# Nanobody edits against a VRR-NUC domain

The target is a VRR-NUC domain containing protein, possibly represented here by a single domain. The nanobody (VHH) sits on a site formed by helices, adjoining loops and the C-terminal tail. All structures are computed, and each outcome comes from comparing predicted interfaces rather than from measurement.

Target sequence: MATLTDVVPTEHFEQREFVKWFRQTYHGVRIFAVPNGGARSIATAARLKAEGVCSGVPDLFIPAWKLWVEMKRQKGGVVSAEQKDWIAYLESVGYKTMVCKGAEDAKNKIMNLQQTS

Starting nanobody: QVQLQESGGGLVQAGGSLRLSCVASGRTISDDSVVWFRQAPGKERKFVAAILESSTRYAESVKGRFTISRDNAKNTVHLQMNSLKPEDTAVYYCHSLDVRRPRAYWGKGTQVTVSS

Predicted starting complex, target first:
Amino acid sequence: MATLTDVVPTEHFEQREFVKWFRQTYHGVRIFAVPNGGARSIATAARLKAEGVCSGVPDLFIPAWKLWVEMKRQKGGVVSAEQKDWIAYLESVGYKTMVCKGAEDAKNKIMNLQQTS
Amino acid sequence: QVQLQESGGGLVQAGGSLRLSCVASGRTISDDSVVWFRQAPGKERKFVAAILESSTRYAESVKGRFTISRDNAKNTVHLQMNSLKPEDTAVYYCHSLDVRRPRAYWGKGTQVTVSS
């Protein structure tokens, strides 16, 4: 059935596809997710906040490259004020960030990484 | 200046073999993750195979037919392509990536054409 080609994939789908590709392609470079999303009860949300979860932290981190990746849908994704604030902070303290509109955008940005000086 | 140069492409009949080479200059790539990608006309670049030290990975579509290897004395990575199919037709790119820094390098590509 071709109905999936008519729908903009979720952020979850995009992130899953990107992580699968990344781990296959760049064996030896570690990547992990920050648990920022998903449906939550009030009790679960309060517990995670008390444990240090912060709104707006980018979805993925690649420690060896000091690179944070925020995953959005191909269309209609919005970078929230909290996300913009986190991105600015992370860059101010020496991390790199990227905002990606779907897995294919993320793959292309990763494949074209360059570090000036 | 870092440069990657691919060679070994060409026209080959289905079922045939080709051996691609990627020679690096300006940087020793023995510790890099070196990846072959391919790009068919009008399509995105797709992962083919990767090597880091002695560890290798392959796209499912080429597993058992392609073998990636490296010759550190010549600062070179090879892709042995056997049992070639028309769907393997593409420009093949060498991509070298520093596993410790966000630096990636691309070759200019070599054309592989597999006729039926």
């Amino acid at each position: 059935m071709a109905t999936l080609t008519d729908v903009v994939p979720t952020e979850h789908f995009e992130q899953r596809e990107f992580v699968k590709w990344f781990r296959q392609t760049y064996h030896g470079v570690r990547i992990f997710a920050v648990p920022n999303g998903g449906a939550r009860s009030i009790a679960t949300a309060a517990r995670l906040k008390a444990e240090g979860v912060c709104s707006g932290v980018p979805d993925l981190f690649i420690p060896a490259w000091k690179l944070w990746v925020e995953m959005k849908r191909q269309k209609g994704g919005v970078v929230s004020a909290e996300q913009k604030d986190w991105i600015a902070y992370l860059e101010s303290v020496g991390y790199k960030t990227m905002v990606c509109k779907g897995a294919e955008d993320a793959k292309n940005k990763i494949m074209n990484l360059q570090q000036t000086s | 200046q870092v440069q990657l140069q691919e060679s070994g492409g060409g026209l080959v009949q289905a079922g045939g073999s080709l051996r691609l080479s990627c020679v690096a200059s300006g940087r020793t790539i023995s510790d890099d993750s070196v990846v072959w990608f391919r790009q068919a006309p009008g399509k995105e670049r797709k992962f083919v195979a990767a090597i880091l030290e002695s560890s290798t990975r392959y796209a499912e579509s080429v597993k058992g037919r392609f073998t990636i290897s490296r010759d550190n004395a010549k600062n070179t990575v090879h892709l042995q392509m056997n049992s070639l199919k028309p769907e393997d037709t593409a420009v093949y790119y060498c991509h070298s990536l520093d596993v410790r820094r966000p630096r990636a390098y691309w070759g200019k590509g070599t054309q592989v054409t597999v006729s039926s």

Numbering is sequential along each chain and follows no antibody scheme. Every edit is in the binder, and each variant is built from and compared with the incumbent, the best design up to that point.

## Contacts along target Q24–H27

V35T + H95Q + R101V leaves predicted affinity about unchanged, and the incumbent stays. In CDR1, T35 gives up valine's packing on target T25 and only grazes H27. In CDR3, Q95 trades histidine's contacts with target Y26 and M111 for a hydrogen bond to the T25 backbone, while V101 retains a backbone bond to target W65. The pose shifts, and new contacts with target H27 and V29 may offset lost framework packing.

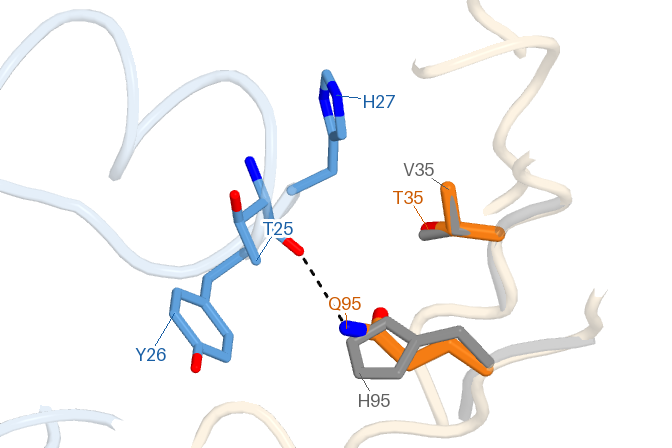
H95Q and V35T beside target T25, Y26 and H27, with the old binder laid onto the new pose; close-ups show old side chains in gray, new ones in orange and target residues in blue. Only one of the repeated predictions is pictured each time, with dashes for its possible hydrogen bonds; the text follows the consensus of the predictions, so the two can differ.

V35I + L97E + P102W is a far poorer predicted binder, with no reliable placement on the target. In the incumbent, V35 rests on target T25, L97 on Y26 and W65, and P102 on W65, K96 and L113. A charge against aromatic rings or extra bulk at either other position could be responsible.

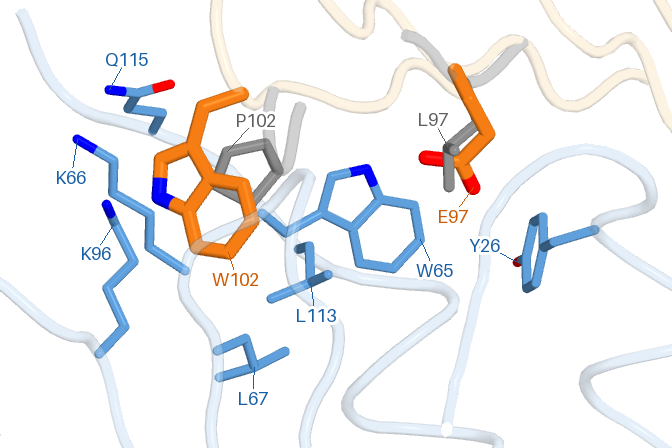
P102W and L97E, overlaid on the incumbent's pose, near target Y26, W65, K96 and L113.

With S33T + R57N, predicted affinity increases, and the variant becomes the incumbent. In CDR1, T33 packs on target Y26, which serine only brushed. In CDR2, arginine lay against target Q24 and H27, whereas N57 hydrogen-bonds to the Q24 backbone and to H27 while still packing on the latter. The added methyl group and the short amide both plausibly improve the fit, but their contributions are not separated.

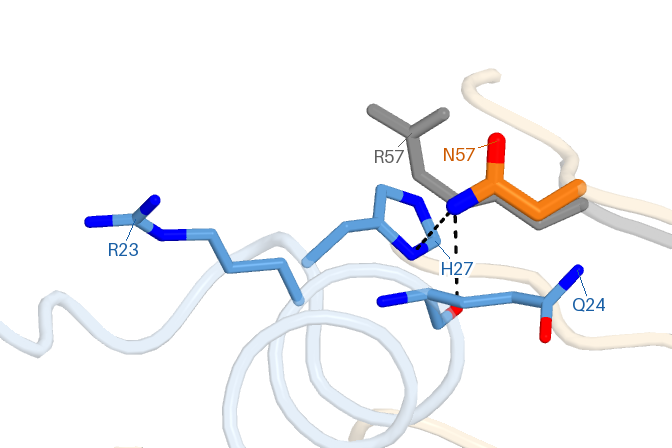
R57N beside target R23, Q24 and H27.

## CDR3 beside target Y26 and W65

L97T + R100Y + R101Y produces a large predicted loss and leaves the pose uncertain. Both arginines in the incumbent are peripheral, whereas L97 covers target Y26 and W65. Threonine probably offers those rings too little nonpolar surface, although the two tyrosines may also disturb CDR3.

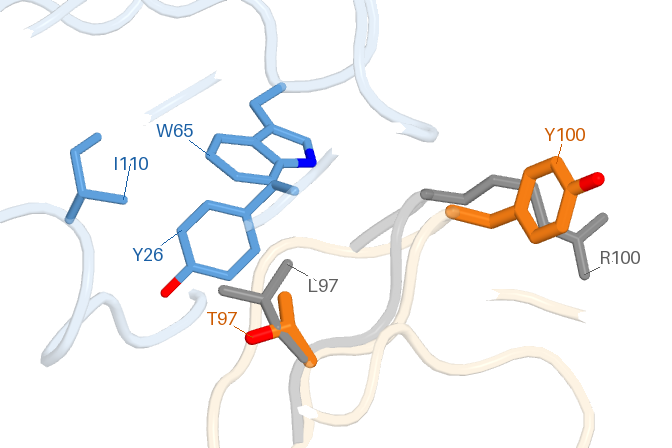
L97T and R100Y, overlaid on the incumbent's pose, with target Y26, W65 and I110.

L52F + H95D + R100Y underperforms badly in silico and cannot be placed with confidence. The incumbent's L52, in CDR2, contacts target G28, and H95 bonds to Y26 and packs on Y26 and M111. Aspartate would put a charge against this largely nonpolar patch, a plausible cost that cannot be separated from the two aromatic edits.

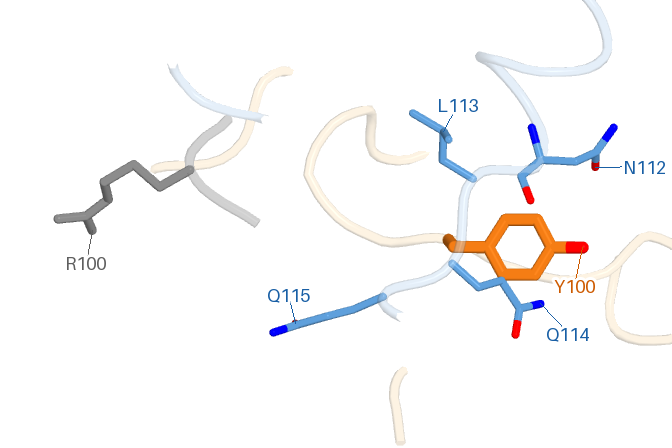
R100Y, overlaid on the incumbent's pose, with target N112, L113, Q114 and Q115.

Predicted affinity decreases sharply with V99P + R103Y, and no dependable pose emerges. In the incumbent, V99 packs on target V29 and makes a backbone hydrogen bond to W65, while R103 only skims the target's tail. Proline lacks a backbone NH and restricts the chain, so it may reshape CDR3.

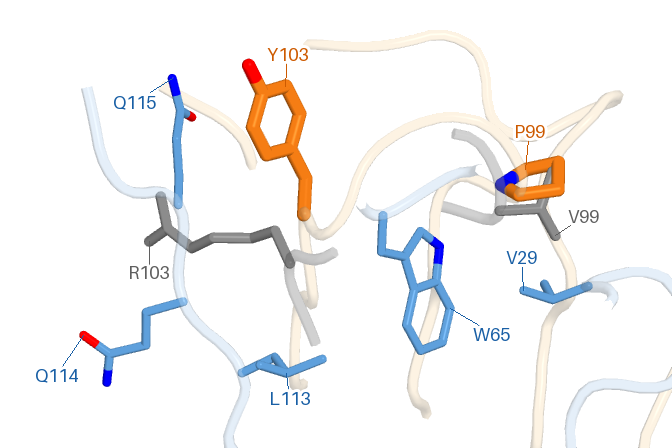
V99P and R103Y with target V29, W65, L113, Q114 and Q115.

I51L + R100K + R101G is also a much poorer predicted binder with an unresolved pose. All three original residues make only marginal contact, so the contacts do not explain the result. Glycine might loosen CDR3, or leucine might alter the support beneath CDR2.

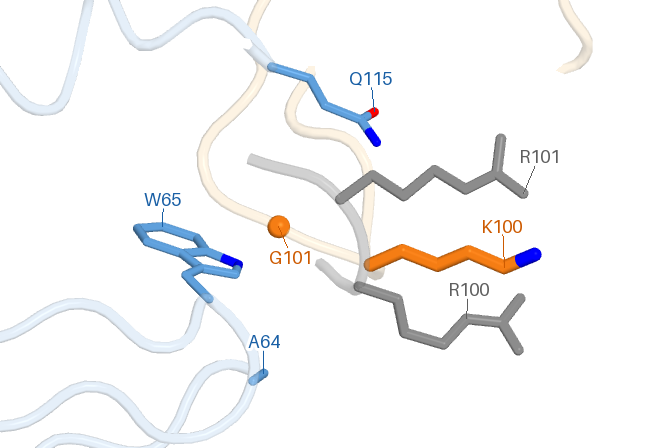
R101G and R100K, overlaid on the incumbent's pose, near target A64, W65 and Q115.

## The three CDRs around target T25–G28

T33I + V35Y + L52I brings a large predicted loss, with no trustworthy pose. The incumbent's residues at these positions meet target Y26, T25 and G28, respectively. Tyrosine is the greatest change in size and may not fit where valine meets the target helix.

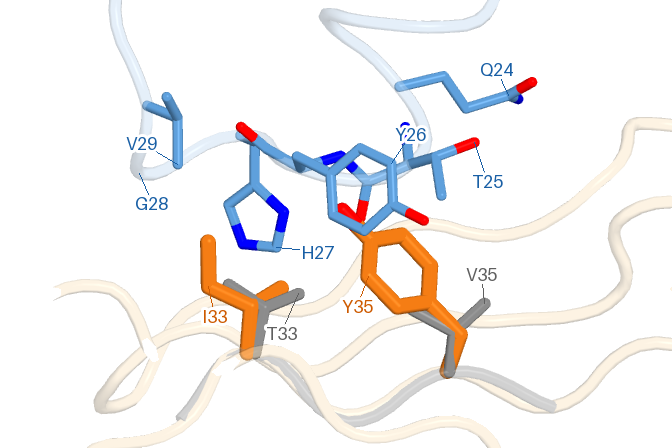
V35Y and T33I, overlaid on the incumbent's pose, along target Q24 to V29.

For T33I + N57L, predicted affinity falls steeply and the placement is again doubtful. Isoleucine could in principle pack on target Y26 as threonine does. Leucine, however, cannot supply asparagine's side-chain hydrogen bonding beside target Q24 and H27, making position 57 the likelier cause.

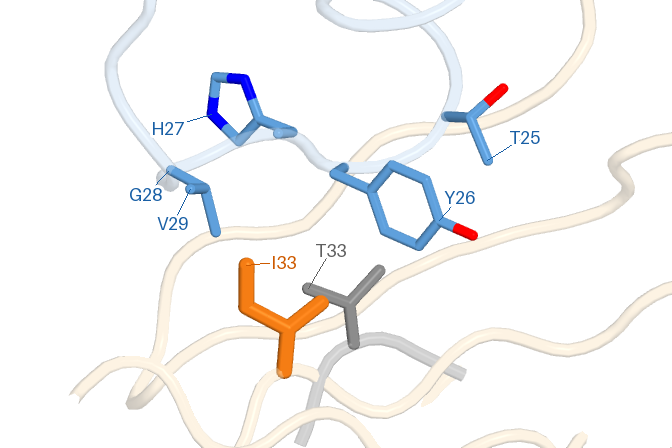
T33I with target T25, Y26, H27, G28 and V29.

T56Y + L97D falls far below the incumbent in silico, without a convincing pose. T56 in CDR2 is only at the fringe of target H27, but L97 lies against Y26 and W65. Aspartate would be costly to strip of water there, consistent with the earlier polar replacements at 97.

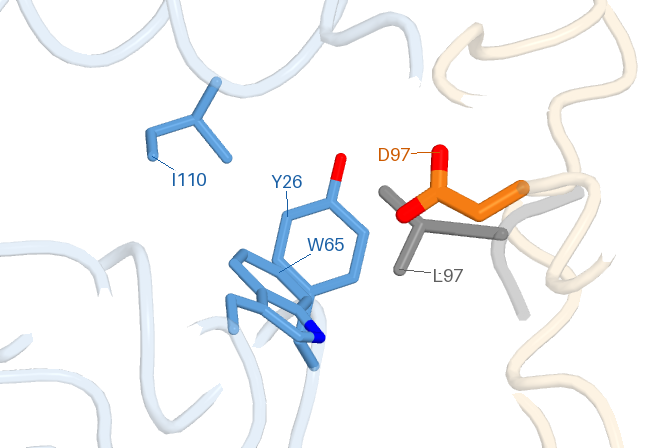
L97D, overlaid on the incumbent's pose, beside target Y26, W65 and I110.

A large predicted loss also follows T33S + L97D + P102E, whose pose remains undetermined. Serine removes the methyl group from a residue contacting target Y26, and two acids replace the CDR3 residues that cover W65. Together these edits probably erode the nonpolar contact surface.

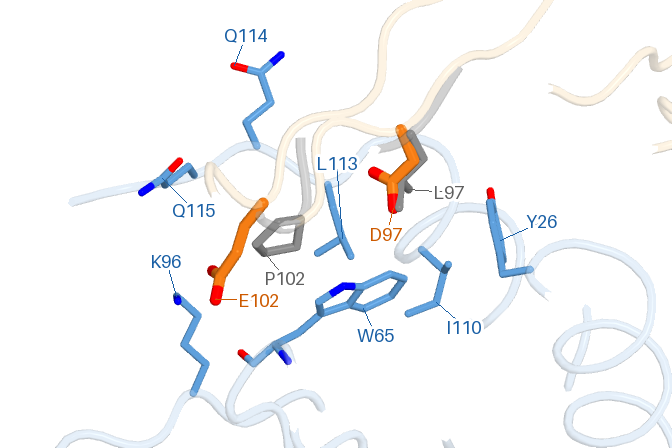
P102E and L97D, overlaid on the incumbent's pose, with target Y26, W65, K96 and L113.

L52E + H95I + R103Y is a far poorer predicted binder and finds no secure placement. Isoleucine cannot reproduce the hydrogen bond from H95 to target Y26, and glutamate puts a charge where L52 meets target G28. Either could matter, as could R103Y, now present in two large predicted losses.

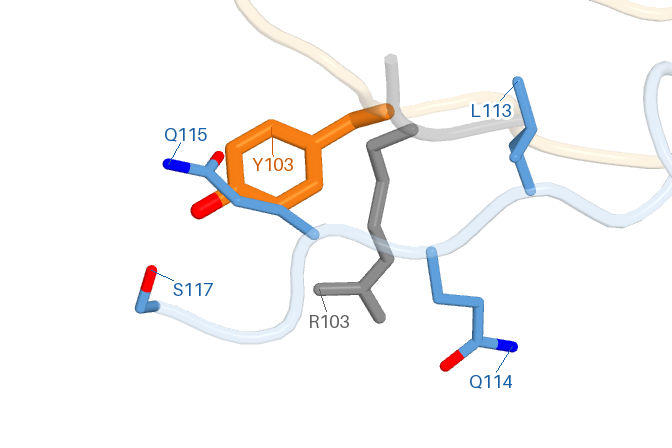
R103Y, overlaid on the incumbent's pose, beside target L113, Q114, Q115 and S117.

## CDR3 and the target's C-terminal tail

T33I + R100K + A104F outperforms the incumbent in silico and replaces it. In CDR3, A104 contacted target N112 and formed a backbone bond with L113, whereas F104 packs on W65, L113 and Q114. I33 adds target H27 to its Y26 contact, and K100 remains peripheral. Framework E44 and R45 gain packing on target N108 and M111, and binder E44 no longer sits near the like-charged target E104, although V99 loses its bond to W65.

The phenylalanine ring, spanning the target's tryptophan and tail, is the most plausible contributor, but it is not isolated. The result also shows that T33I and R100K can be tolerated, despite their presence in earlier predicted losses.

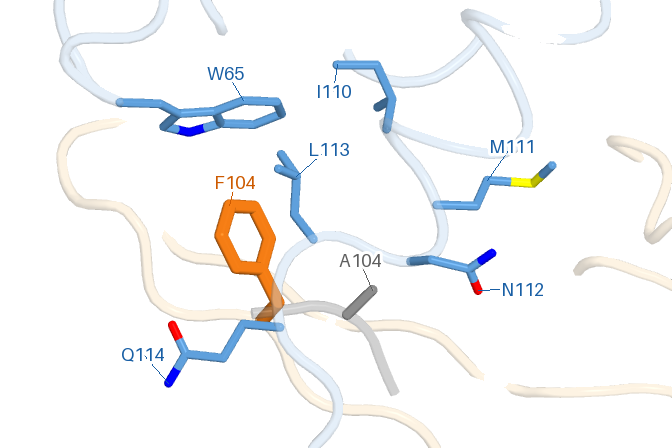
A104F with target W65 and residues I110 to Q114.

L52F + L97I + R101D gives a predicted loss. F52 adds target G28 to leucine's H27 contact, I97 still packs on Y26 and W65, and D101 loses arginine's faint contact with A64 and W65. These small differences do not clearly explain the decline. The milder outcome than with polar residues at 97 fits a preference for a hydrophobe there.

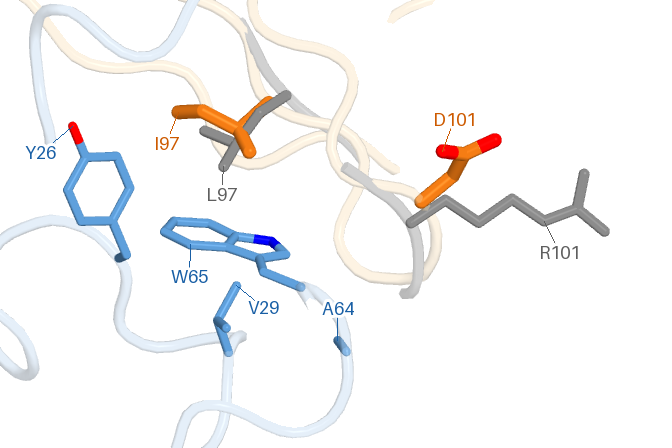
L97I and R101D with target Y26, V29, A64 and W65.

Predicted affinity decreases with R101V + F104H. Position 101 stays marginal, but H104 packs only on target L113, giving up phenylalanine's contacts with W65 and Q114. Binder E44 and N57 also lose packing. Since R101V appeared earlier in a neutral variant, the smaller, more polar ring at 104 is the likelier cause.

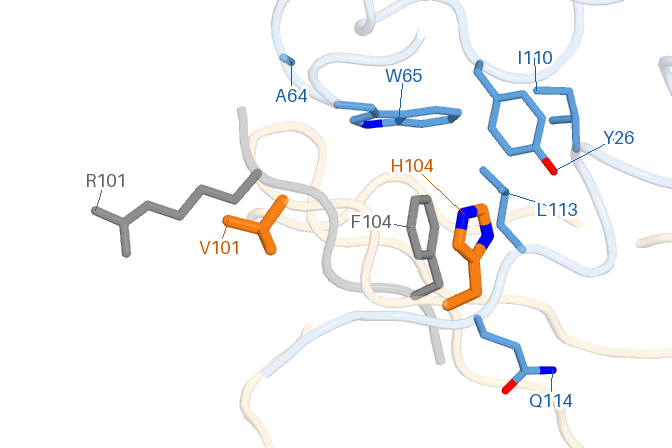
F104H and R101V with target Y26, A64, W65, L113 and Q114.

## Target Q24–V29 and W65

I33T + V99T + K100R is a better predicted binder and becomes the incumbent. T33 gives up packing on target Y26 but keeps H27 and hydrogen-bonds to its backbone, which isoleucine's side chain cannot do. T99 preserves valine's contacts with target G28 and V29, and R100 stays at the margin. Binder Y105 gains packing on target Q115, while S55 and N57 each lose a bond to H27. Two edits are reversions, so the new bond at 33 may depend on the F104 and T99 background.

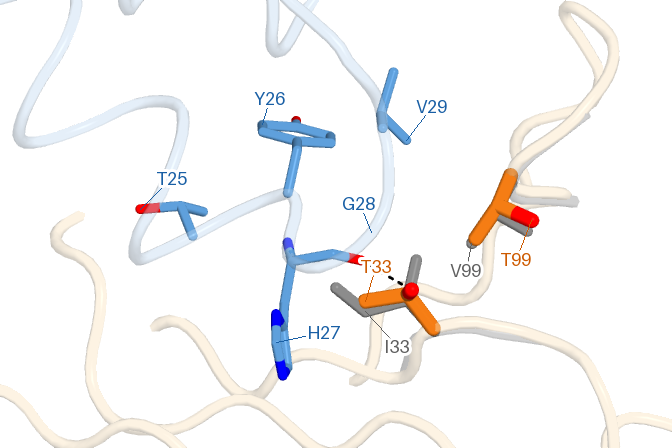
I33T and V99T along target T25 to V29.

N57R + R100S + R101S causes a large predicted loss. R57 packs on target Q24 and H27 but lacks asparagine's bond to the Q24 backbone, which fits the earlier preference for N57. The serines are as peripheral as the arginines they replace. However, binder F104 and Y105 both lose contacts with target Q115, so an indirect effect on CDR3 is also possible.

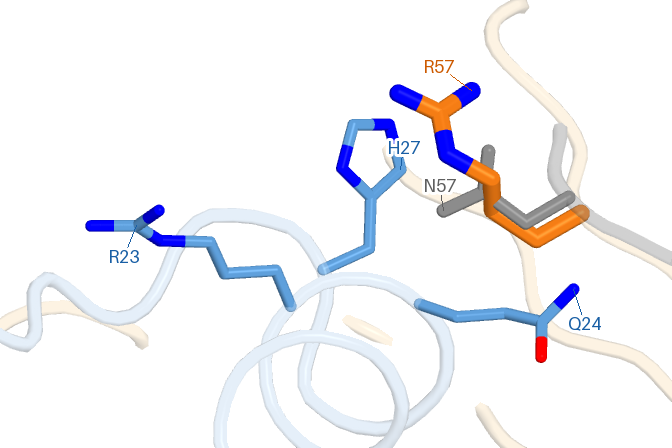
N57R beside target R23, Q24 and H27.

Y58W + R100L + P102I strongly underperforms in silico. In CDR2, W58 keeps the backbone bond to target Q24. L100 still only grazes target A64, and I102 still packs on W65. The one contact lost, between binder Y105 and target Q115, hardly explains so large a drop, though proline may have helped hold CDR3 in shape.

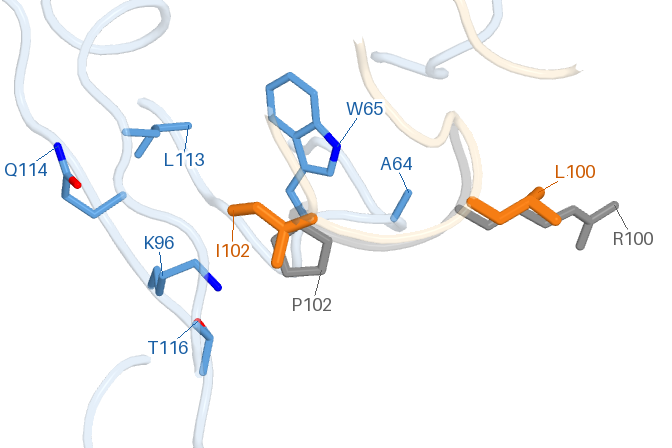
P102I and R100L with target A64, W65, K96 and L113.

## The assembled interface

The best design is the incumbent produced by I33T + V99T + K100R, which differs from the start by S33T + R57N + V99T + A104F. It is a far better predicted binder than the start, with a confidently modelled interface.

Final nanobody: QVQLQESGGGLVQAGGSLRLSCVASGRTISDDTVVWFRQAPGKERKFVAAILESSTNYAESVKGRFTISRDNAKNTVHLQMNSLKPEDTAVYYCHSLDTRRPRFYWGKGTQVTVSS

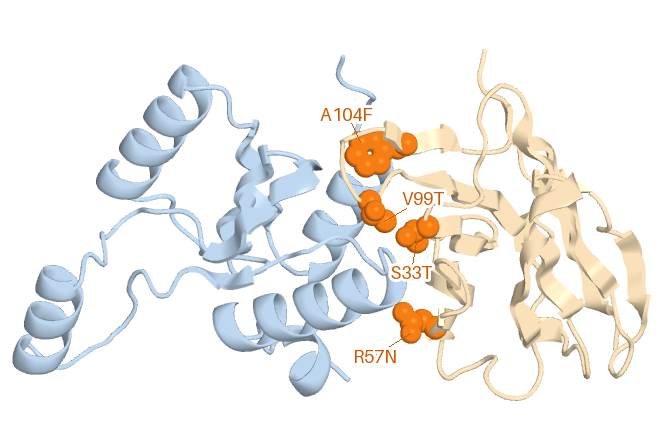
The final complex, with the target in pale blue, the binder in pale orange and side chains that differ from the start as orange spheres.

Along target Q24–V29, the predictions favor compact binder residues: hydrogen-bonding T33, S55 and N57, with V35 on T25 and T99 on G28 and V29. Target Y26 is met by binder H95, which both bonds and packs, and by hydrophobic L97. Target W65 and the tail favor P102 and a large nonpolar ring at 104, with Y105 alongside. Framework F37, E44, R45, F47 and W106, never edited, complete the contact with the target helices.

The predictions disfavor polar or acidic residues at 97, more bulk at 35, leucine or arginine at 57, aspartate or isoleucine at 95, proline at 99, histidine at 104 and replacement of P102. Positions 100, 101 and 103 make little direct contact but recur in predicted losses, so they should not be assumed free to vary. Because every variant combines edits, these single-position preferences remain inferences.